# Mutating a helical minibinder against a response regulator

The starting design is a 63-residue minibinder whose two helices and N-terminal loop lie against its target, a response regulator. Nothing here was measured in a laboratory: the structures are predicted, and each effect is judged from a model's assessment of the interface.

Target sequence: MEEAKDIKILVVEDESIIALNIKKKLKSFGYTVPALATTGEEAIKMAEITFPDLILMDVRLKGDMDGIQTAEEIRKHFDIPIIFLTAYSDDKVLERAKKTEPYGYIVKPFKANDLKSNIEIALYRFGMNKPVSDE

Starting design: SYFDKMSPARKEVHRKLNRATRRFRRAVRRARRQGPGATRFERRKLRLEIRRLREELRILAAQ

Here is the predicted structure of the unmutated complex.
């Protein structure tokens, strides 16, 4: 038996109010949020400590590393799907993000249903959820 | 980098988690091709192993 409660999603977002709102949405979908991170270094530490099933990664972060660099460092050591959160006006940043071949991109601001659908598709493609028709 | 400073104990747990996750994903893919019963016991076993290893990480991080 596989339960949504066992799915752990790390949220990496430099603005605390936005991160808490994302956490609330994820919990309403039945996911667990083991940590919130505001910098790339913090995100790497939390990924090591919690070993999440998926990471929501803002492309822009405080500190020396952006979300793309952070994702590249994490993927050297973990096989974890990453969905980028991005601002639509960052075309050059989006092209850099595409080269990492992420499991998805979500343009901010986003609706809860868009977040939910992107996560479900990413987890399915990665192989962490069984098919809906698994009966 | 942060990963270079990781203790041997944490590195070993991470190695096991990566391996268990890869095996779980393969079992899921086989079930999609062959039917949900094909790897049900293996998937359940691996899910429990991943849960245990995550708890081990939490304990090591608290030290």
């Amino acid at each position: 038996m596989e339960e949504a409660k066992d799915i752990k999603i790390l949220v990496v977002e430099d603005e605390s109010i936005i991160a808490l709102n994302i956490k609330k949405k994820l919990k309403s979908f039945g996911y667990t949020v083991p940590a919130l991170a505001t910098t790339g270094e913090e995100a790497i530490k939390m990924a090591e400590i919690t070993f999440p099933d998926l990471i929501l990664m803002d492309v822009r972060l405080k500190g020396d590393m952006d979300g793309i660099q952070t994702a590249e460092e994490i993927r050297k050591h973990f096989d974890i799907p990453i969905i980028f959160l991005t601002a639509y006006s960052d075309d050059k940043v989006l092209e850099r993000a595409k080269k990492t071949e992420p499991y998805g991109y979500i343009v901010k601001p986003f609706k809860a249903n868009d977040l939910k659908s992107n996560i479900e598709i990413a987890l399915y493609r990665f192989g962490m959820n069984k098919p809906v028709s698994d009966e | 980098s942060y990963f270079d400073k990781m203790s041997p104990a944490r590195k070993e747990v991470h190695r096991k988690l990566n391996r268990a996750t890869r095996r779980f994903r393969r079992a899921v893919r086989r079930a999609r091709r062959q039917g949900p019963g094909a790897t049900r016991f293996e998937r359940r076993k691996l899910r429990l192993e991943i849960r245990r290893l995550r708890e081990e990480l939490r304990i090591l991080a608290a030290q």

The binder's loop residues Y2, F3 and M6 gather around target E48, which also forms a salt bridge with binder R10. Along helix 1, binder L17 and N18 rest against target F51, binder R25 pairs with target D79, and binder R32 reaches target Y124. From helix 2, binder R51 and R54 pair with target D6 and D53, respectively. Below, target residues are always labelled as such, and all others belong to the binder.

## R32L

With R32L in helix 1, the modelled interface deteriorates sharply. The arginine lies against target Y124 and P131 and donates a hydrogen bond to the backbone of target Y124. Leucine offers a nonpolar surface but is shorter and has no side-chain donor, which may be why the model can no longer place the binder with confidence. R32 is kept.

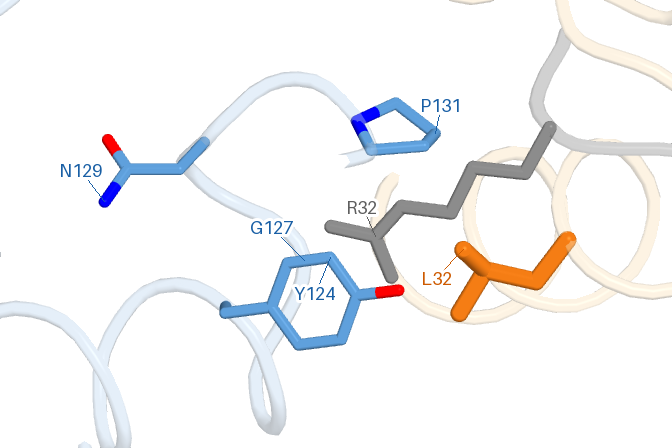
R32L near target Y124, G127, N129 and P131, with the old side chain in gray, the new one in orange and target residues in blue. Throughout, dashed lines are the polar contacts of just the one model drawn; the text follows the consensus of the predictions, so the two can differ.

## R10Q

The predicted effect of R10Q, early in helix 1, is negative. Glutamine can form hydrogen bonds, but it is neutral and cannot replace the arginine's salt bridge to target E48. No reliable pose emerges, so the value of the charge is an inference. The starting design remains the best design so far.

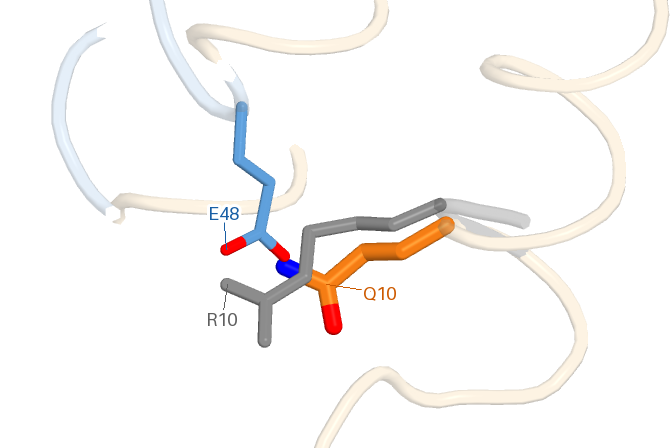
R10Q beside target E48.

## R25N

R25N makes the design far less likely to bind, by the model. This helix 1 arginine pairs with target D79, hydrogen bonds to the backbone of target F126 and lies along target F126 and G127. The mutant's placement is uncertain, but a short, neutral asparagine probably cannot span these partners. The mutation is discarded.

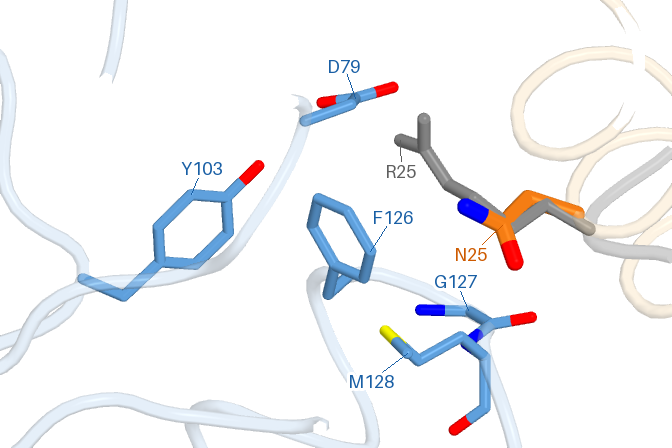
R25N among target D79, Y103, F126, G127 and M128.

## N18I

N18I, also in helix 1, leaves the modelled interface about as good as before. Asparagine touches target F51 and hydrogen bonds to the backbone of target H77, whereas isoleucine settles against target H77 and F78. The binder shifts: Y2, F3 and M6 lose their packing with target E48, while H14 gains a hydrogen bond to the backbone of target H77, and R54 and L57 pack against target F51. Gains and losses appear to cancel, and N18 stays.

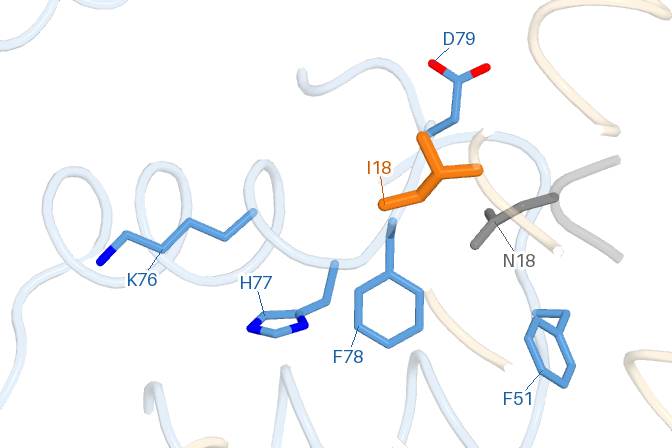
N18I with target F51, H77, F78 and D79.

## H14R/R25L

Together, the helix 1 mutations H14R/R25L have a negative predicted effect. H14 hydrogen bonds to the side chain and backbone of target E48 and touches target F78, while R25 supplies a salt bridge to target D79 that leucine cannot make. The model finds no dependable arrangement, and the loss cannot be assigned to either mutation alone. Neither is carried forward.

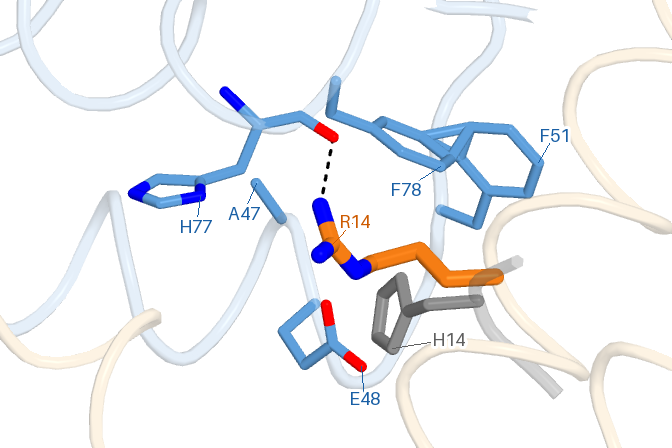
H14R near target E48, F51, H77 and F78.

## M6H/R47F

The modelled interface deteriorates greatly with M6H/R47F. In the N-terminal loop, a flexible methionine resting on target E48 becomes a stiffer, polar ring. In helix 2, an arginine that only grazes target D6 and M128 becomes an uncharged aromatic. Either change could matter, and without a trustworthy pose the contacts cannot separate them. The starting design stands.

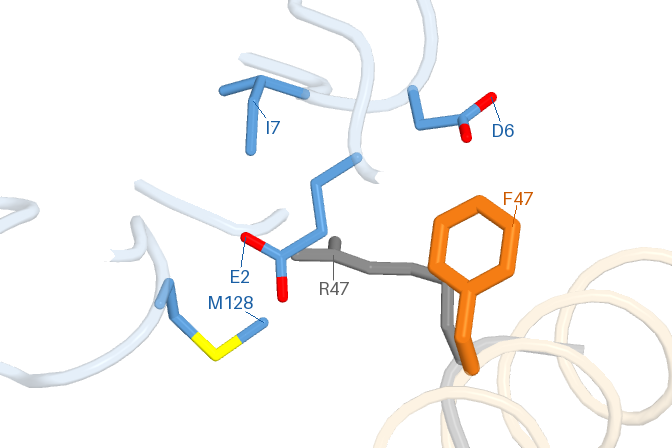
R47F laid onto the earlier design's pose, near target E2, D6, I7 and M128.

## L57K

With L57K in helix 2, the modelled interface improves. Leucine simply packs against target E48 and I49. Lysine preserves that packing, extends it to target F51, and adds both a salt bridge to target E48 and a hydrogen bond to its backbone. H14 meanwhile leaves target E48 and bonds to the backbone of target H77.

A hydrocarbon stem with a charged tip seems well suited to a site where nonpolar residues adjoin an acid. This becomes the best design so far, and L57K is carried forward.

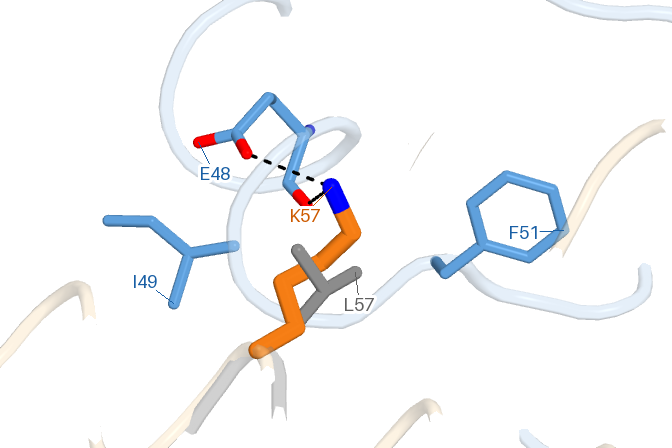
L57K beside target E48, I49 and F51.

## R44I

The predicted effect of R44I is neutral. In this design, neither arginine nor isoleucine at this helix 2 position holds a lasting contact with the target, which probably explains why such a different side chain is tolerated. The mutation is not adopted.

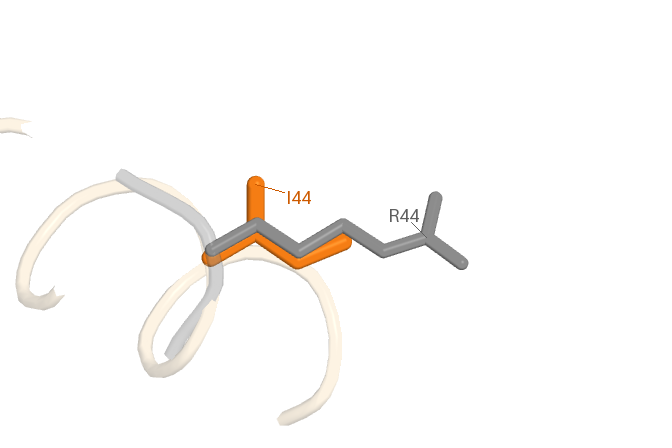
R44I, with no target residue close enough to be drawn.

## F24Y/T39A

F24Y/T39A makes the design more likely to bind, by the model. In helix 1, tyrosine leans on target M128 as phenylalanine does, and loop position 39 has no persistent target contact before or after. The new contacts arise elsewhere: R47 now forms salt bridges with target D6 and D53 and a hydrogen bond to the backbone of target D6.

A small adjustment in how the helices sit could account for this, although neither mutation can be credited separately. Both join L57K in the best design so far.

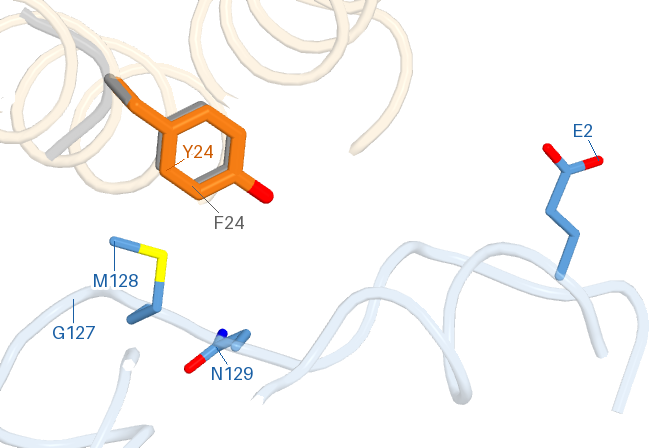
F24Y near target E2, G127, M128 and N129.

## E56I

For E56I in helix 2, the predicted effect is positive. Neither side chain steadily touches the target, so contacts do not explain the gain. Removing a negative charge may help the binder face an acidic surface, or isoleucine may support the binder's own fold. E56I is added to the best design so far.

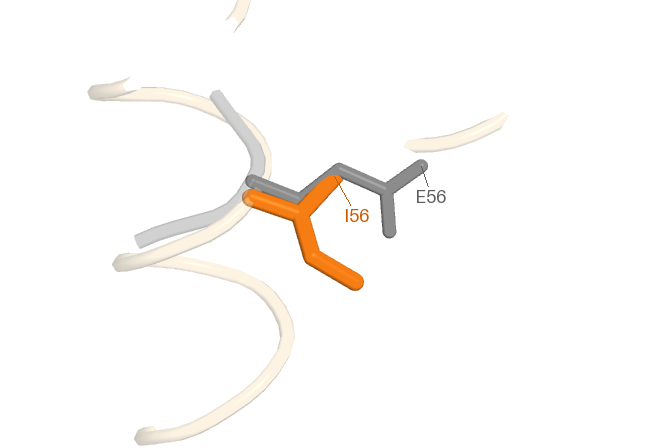
E56I, with no target residue near enough to appear.

## R54H

R54H in helix 2 has a strongly negative predicted effect. Arginine lies against target K8, hydrogen bonds to the backbone of target F51 and pairs with target D53. Histidine, shorter and mostly neutral, only packs against target F51.

The losses spread: N18 parts from target F51, T21 parts from target F126, and R47 loses its hydrogen bond to the backbone of target D6. This suggests that R54 helps seat both helices, and it is retained.

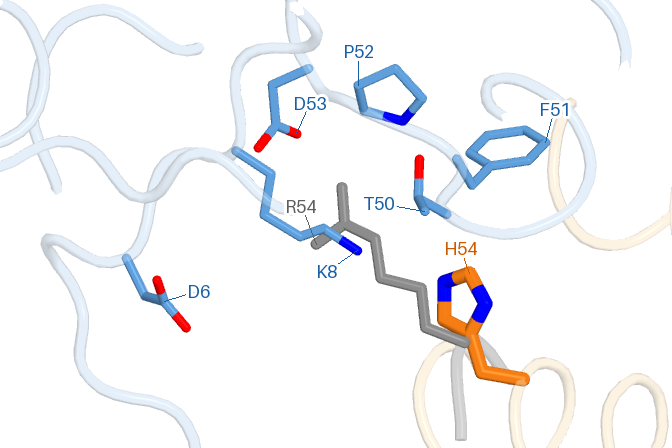
R54H among target K8, F51, P52 and D53.

## R32A

By the model, the design carrying R32A is less likely to bind. Alanine gives up the packing and backbone hydrogen bond at target Y124 and merely brushes target P131, while T21 loses contact with target F126. Alanine and leucine have both fared worse than arginine here, consistent with a need for its reach and polar tip. R32 stays.

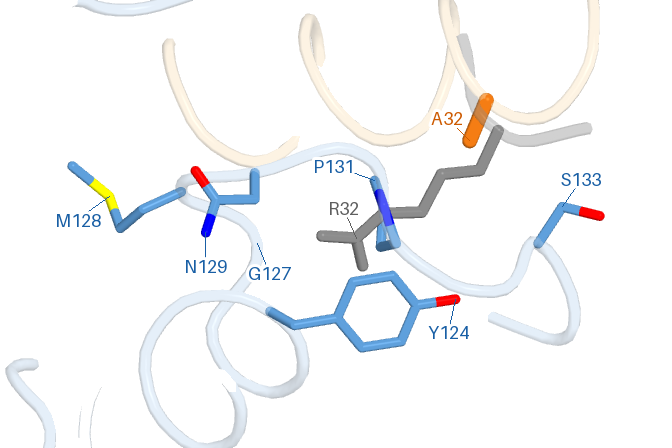
R32A near target Y124, G127, N129 and P131.

## K57R

With K57R, the modelled interface deteriorates severely. The positive charge is conserved, yet the model cannot settle on a pose. Lysine fits against target E48, I49 and F51 while bonding to both the side chain and backbone of target E48, and arginine's broad, flat end may not fit that geometry. Since uncharged leucine does support a pose, shape seems to matter as well as charge. K57 is kept.

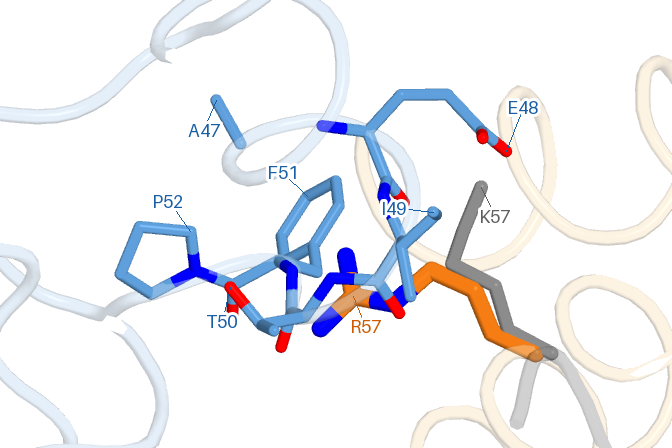
K57R laid onto the earlier design's pose, beside target E48, I49 and F51.

## N18Y/R25L

The N18Y/R25L design is much less likely to bind, by the model. In the best design so far, N18 touches target F51 and hydrogen bonds to the backbones of target H77 and D79, while R25 engages target D79, F126 and G127. The pair adds bulk at one position and removes charge at the other, and no convincing complex is predicted. Their separate effects are unknown, and both are dropped.

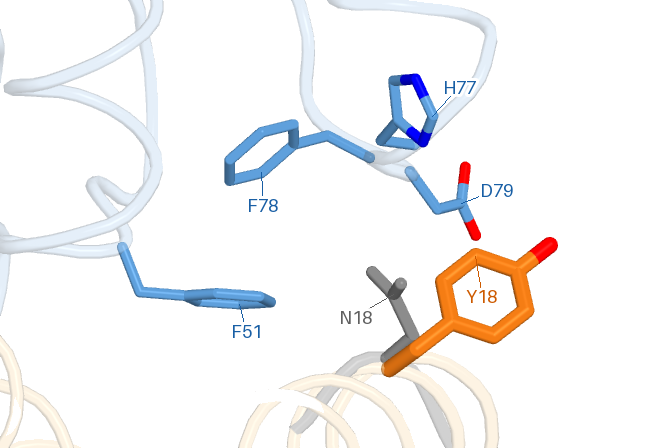
N18Y laid onto the earlier design's pose, with target F51, H77, F78 and D79.

## M6N

The predicted effect of M6N is large and negative. Methionine's only steady contact is with target E48, yet a shorter, polar asparagine leaves the binder's position unresolved. That contact hardly explains so large a loss, so methionine may also help organize the N-terminal loop. The idea fits M6H/R47F too, though that pair cannot confirm it. M6 remains.

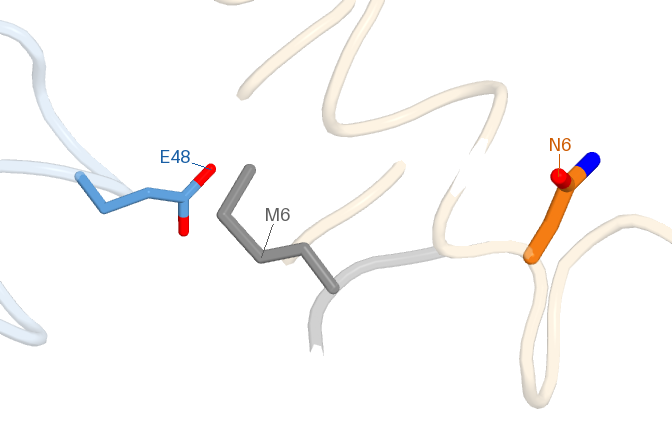
M6N laid onto the earlier design's pose, next to target E48.

## N18F

N18F causes the modelled interface to deteriorate steeply. The ring lies against target H77, F78 and D79 but cannot make asparagine's hydrogen bonds to the target backbone. R40 gains a salt bridge to target D134, but T21 leaves target F126, and R25 and R47 lose their hydrogen bonds to the backbones of target F126 and D6, respectively.

Isoleucine also lacks a hydrogen-bonding side chain and is tolerated in the starting design, so the ring's bulk is the likelier cause, although the backgrounds differ. N18 is retained.

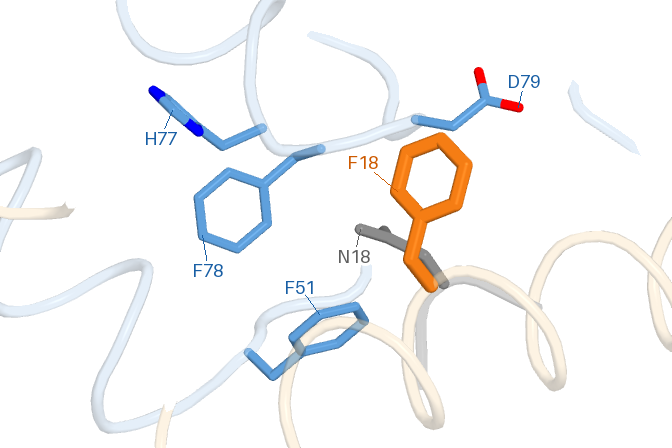
N18F with target F51, H77, F78 and D79.

## R25V

R25V leaves the design far less likely to bind, by the model. Valine cannot reproduce the salt bridge to target D79 or the hydrogen bond to target F126, and no reliable pose is found. Polar asparagine and nonpolar valine both do badly here, which points to length and positive charge as the missing features. The best design so far is unchanged.

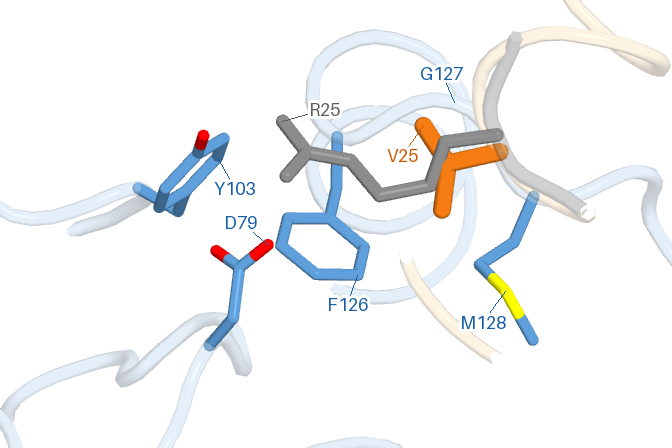
R25V laid onto the earlier design's pose, among target D79, F126, G127 and M128.

## F3H/L17H

For F3H/L17H, the predicted effect is strongly negative. In the loop, F3 nestles among target I44, E48, H77 and F78, and in helix 1, L17 covers target F51. Histidine is more polar than either and probably costs more to bury. The model gives no firm placement, and either mutation or both could be responsible. Neither is kept.

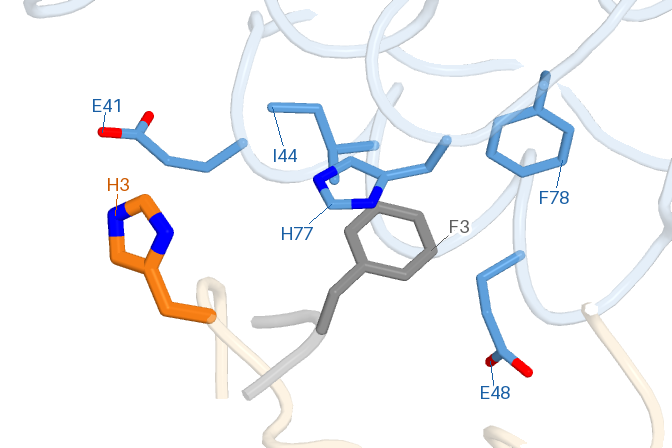
F3H laid onto the earlier design's pose, near target I44, E48, H77 and F78.

## The final design: F24Y/T39A/E56I/L57K

The best design overall carries F24Y/T39A/E56I/L57K. Its interface is predicted with confidence, and it is far more likely to bind than the starting design, by the model.

Final design: SYFDKMSPARKEVHRKLNRATRRYRRAVRRARRQGPGAARFERRKLRLEIRRLREIKRILAAQ

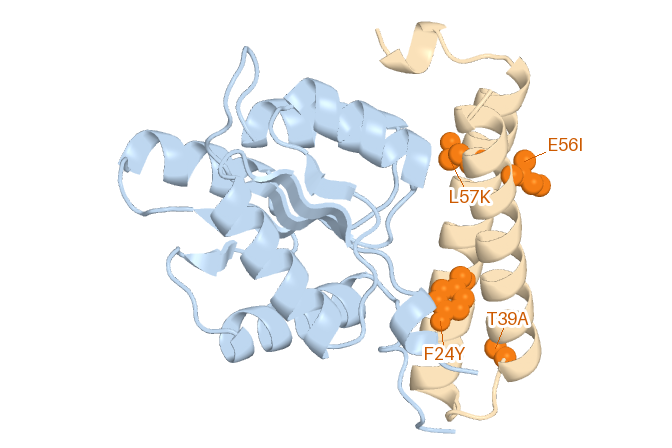
The whole final complex, with the target in pale blue, the binder in pale orange and side chains that differ from the start as orange spheres.

## What this target wants from a binder

The predictions favor long, positively charged side chains that reach the target's acids and exposed backbone. The clearest cases are R25 at target D79 and F126, R54 at target D53 and F51, R32 at target Y124, and R10 at target E48. At position 57, lysine is preferred to both leucine and arginine, apparently because it combines nonpolar packing with a compact charged tip. R47 and R51 add salt bridges around target D6, though neither is tested alone.

The favored designs also keep nonpolar side chains at F3, M6 and L17, over the surface formed by target I44, E48, F51 and F78, with the evidence for F3 and L17 coming only as a pair. Position 18 suits a modestly sized residue such as asparagine. Y24 with A39, and I56, are favored without new target contacts of their own.

The predictions argue against shortening or neutralizing the arginines at 10, 25, 32 and 54, placing an aromatic ring at 18, making the nonpolar contacts polar, or treating lysine and arginine as interchangeable at 57.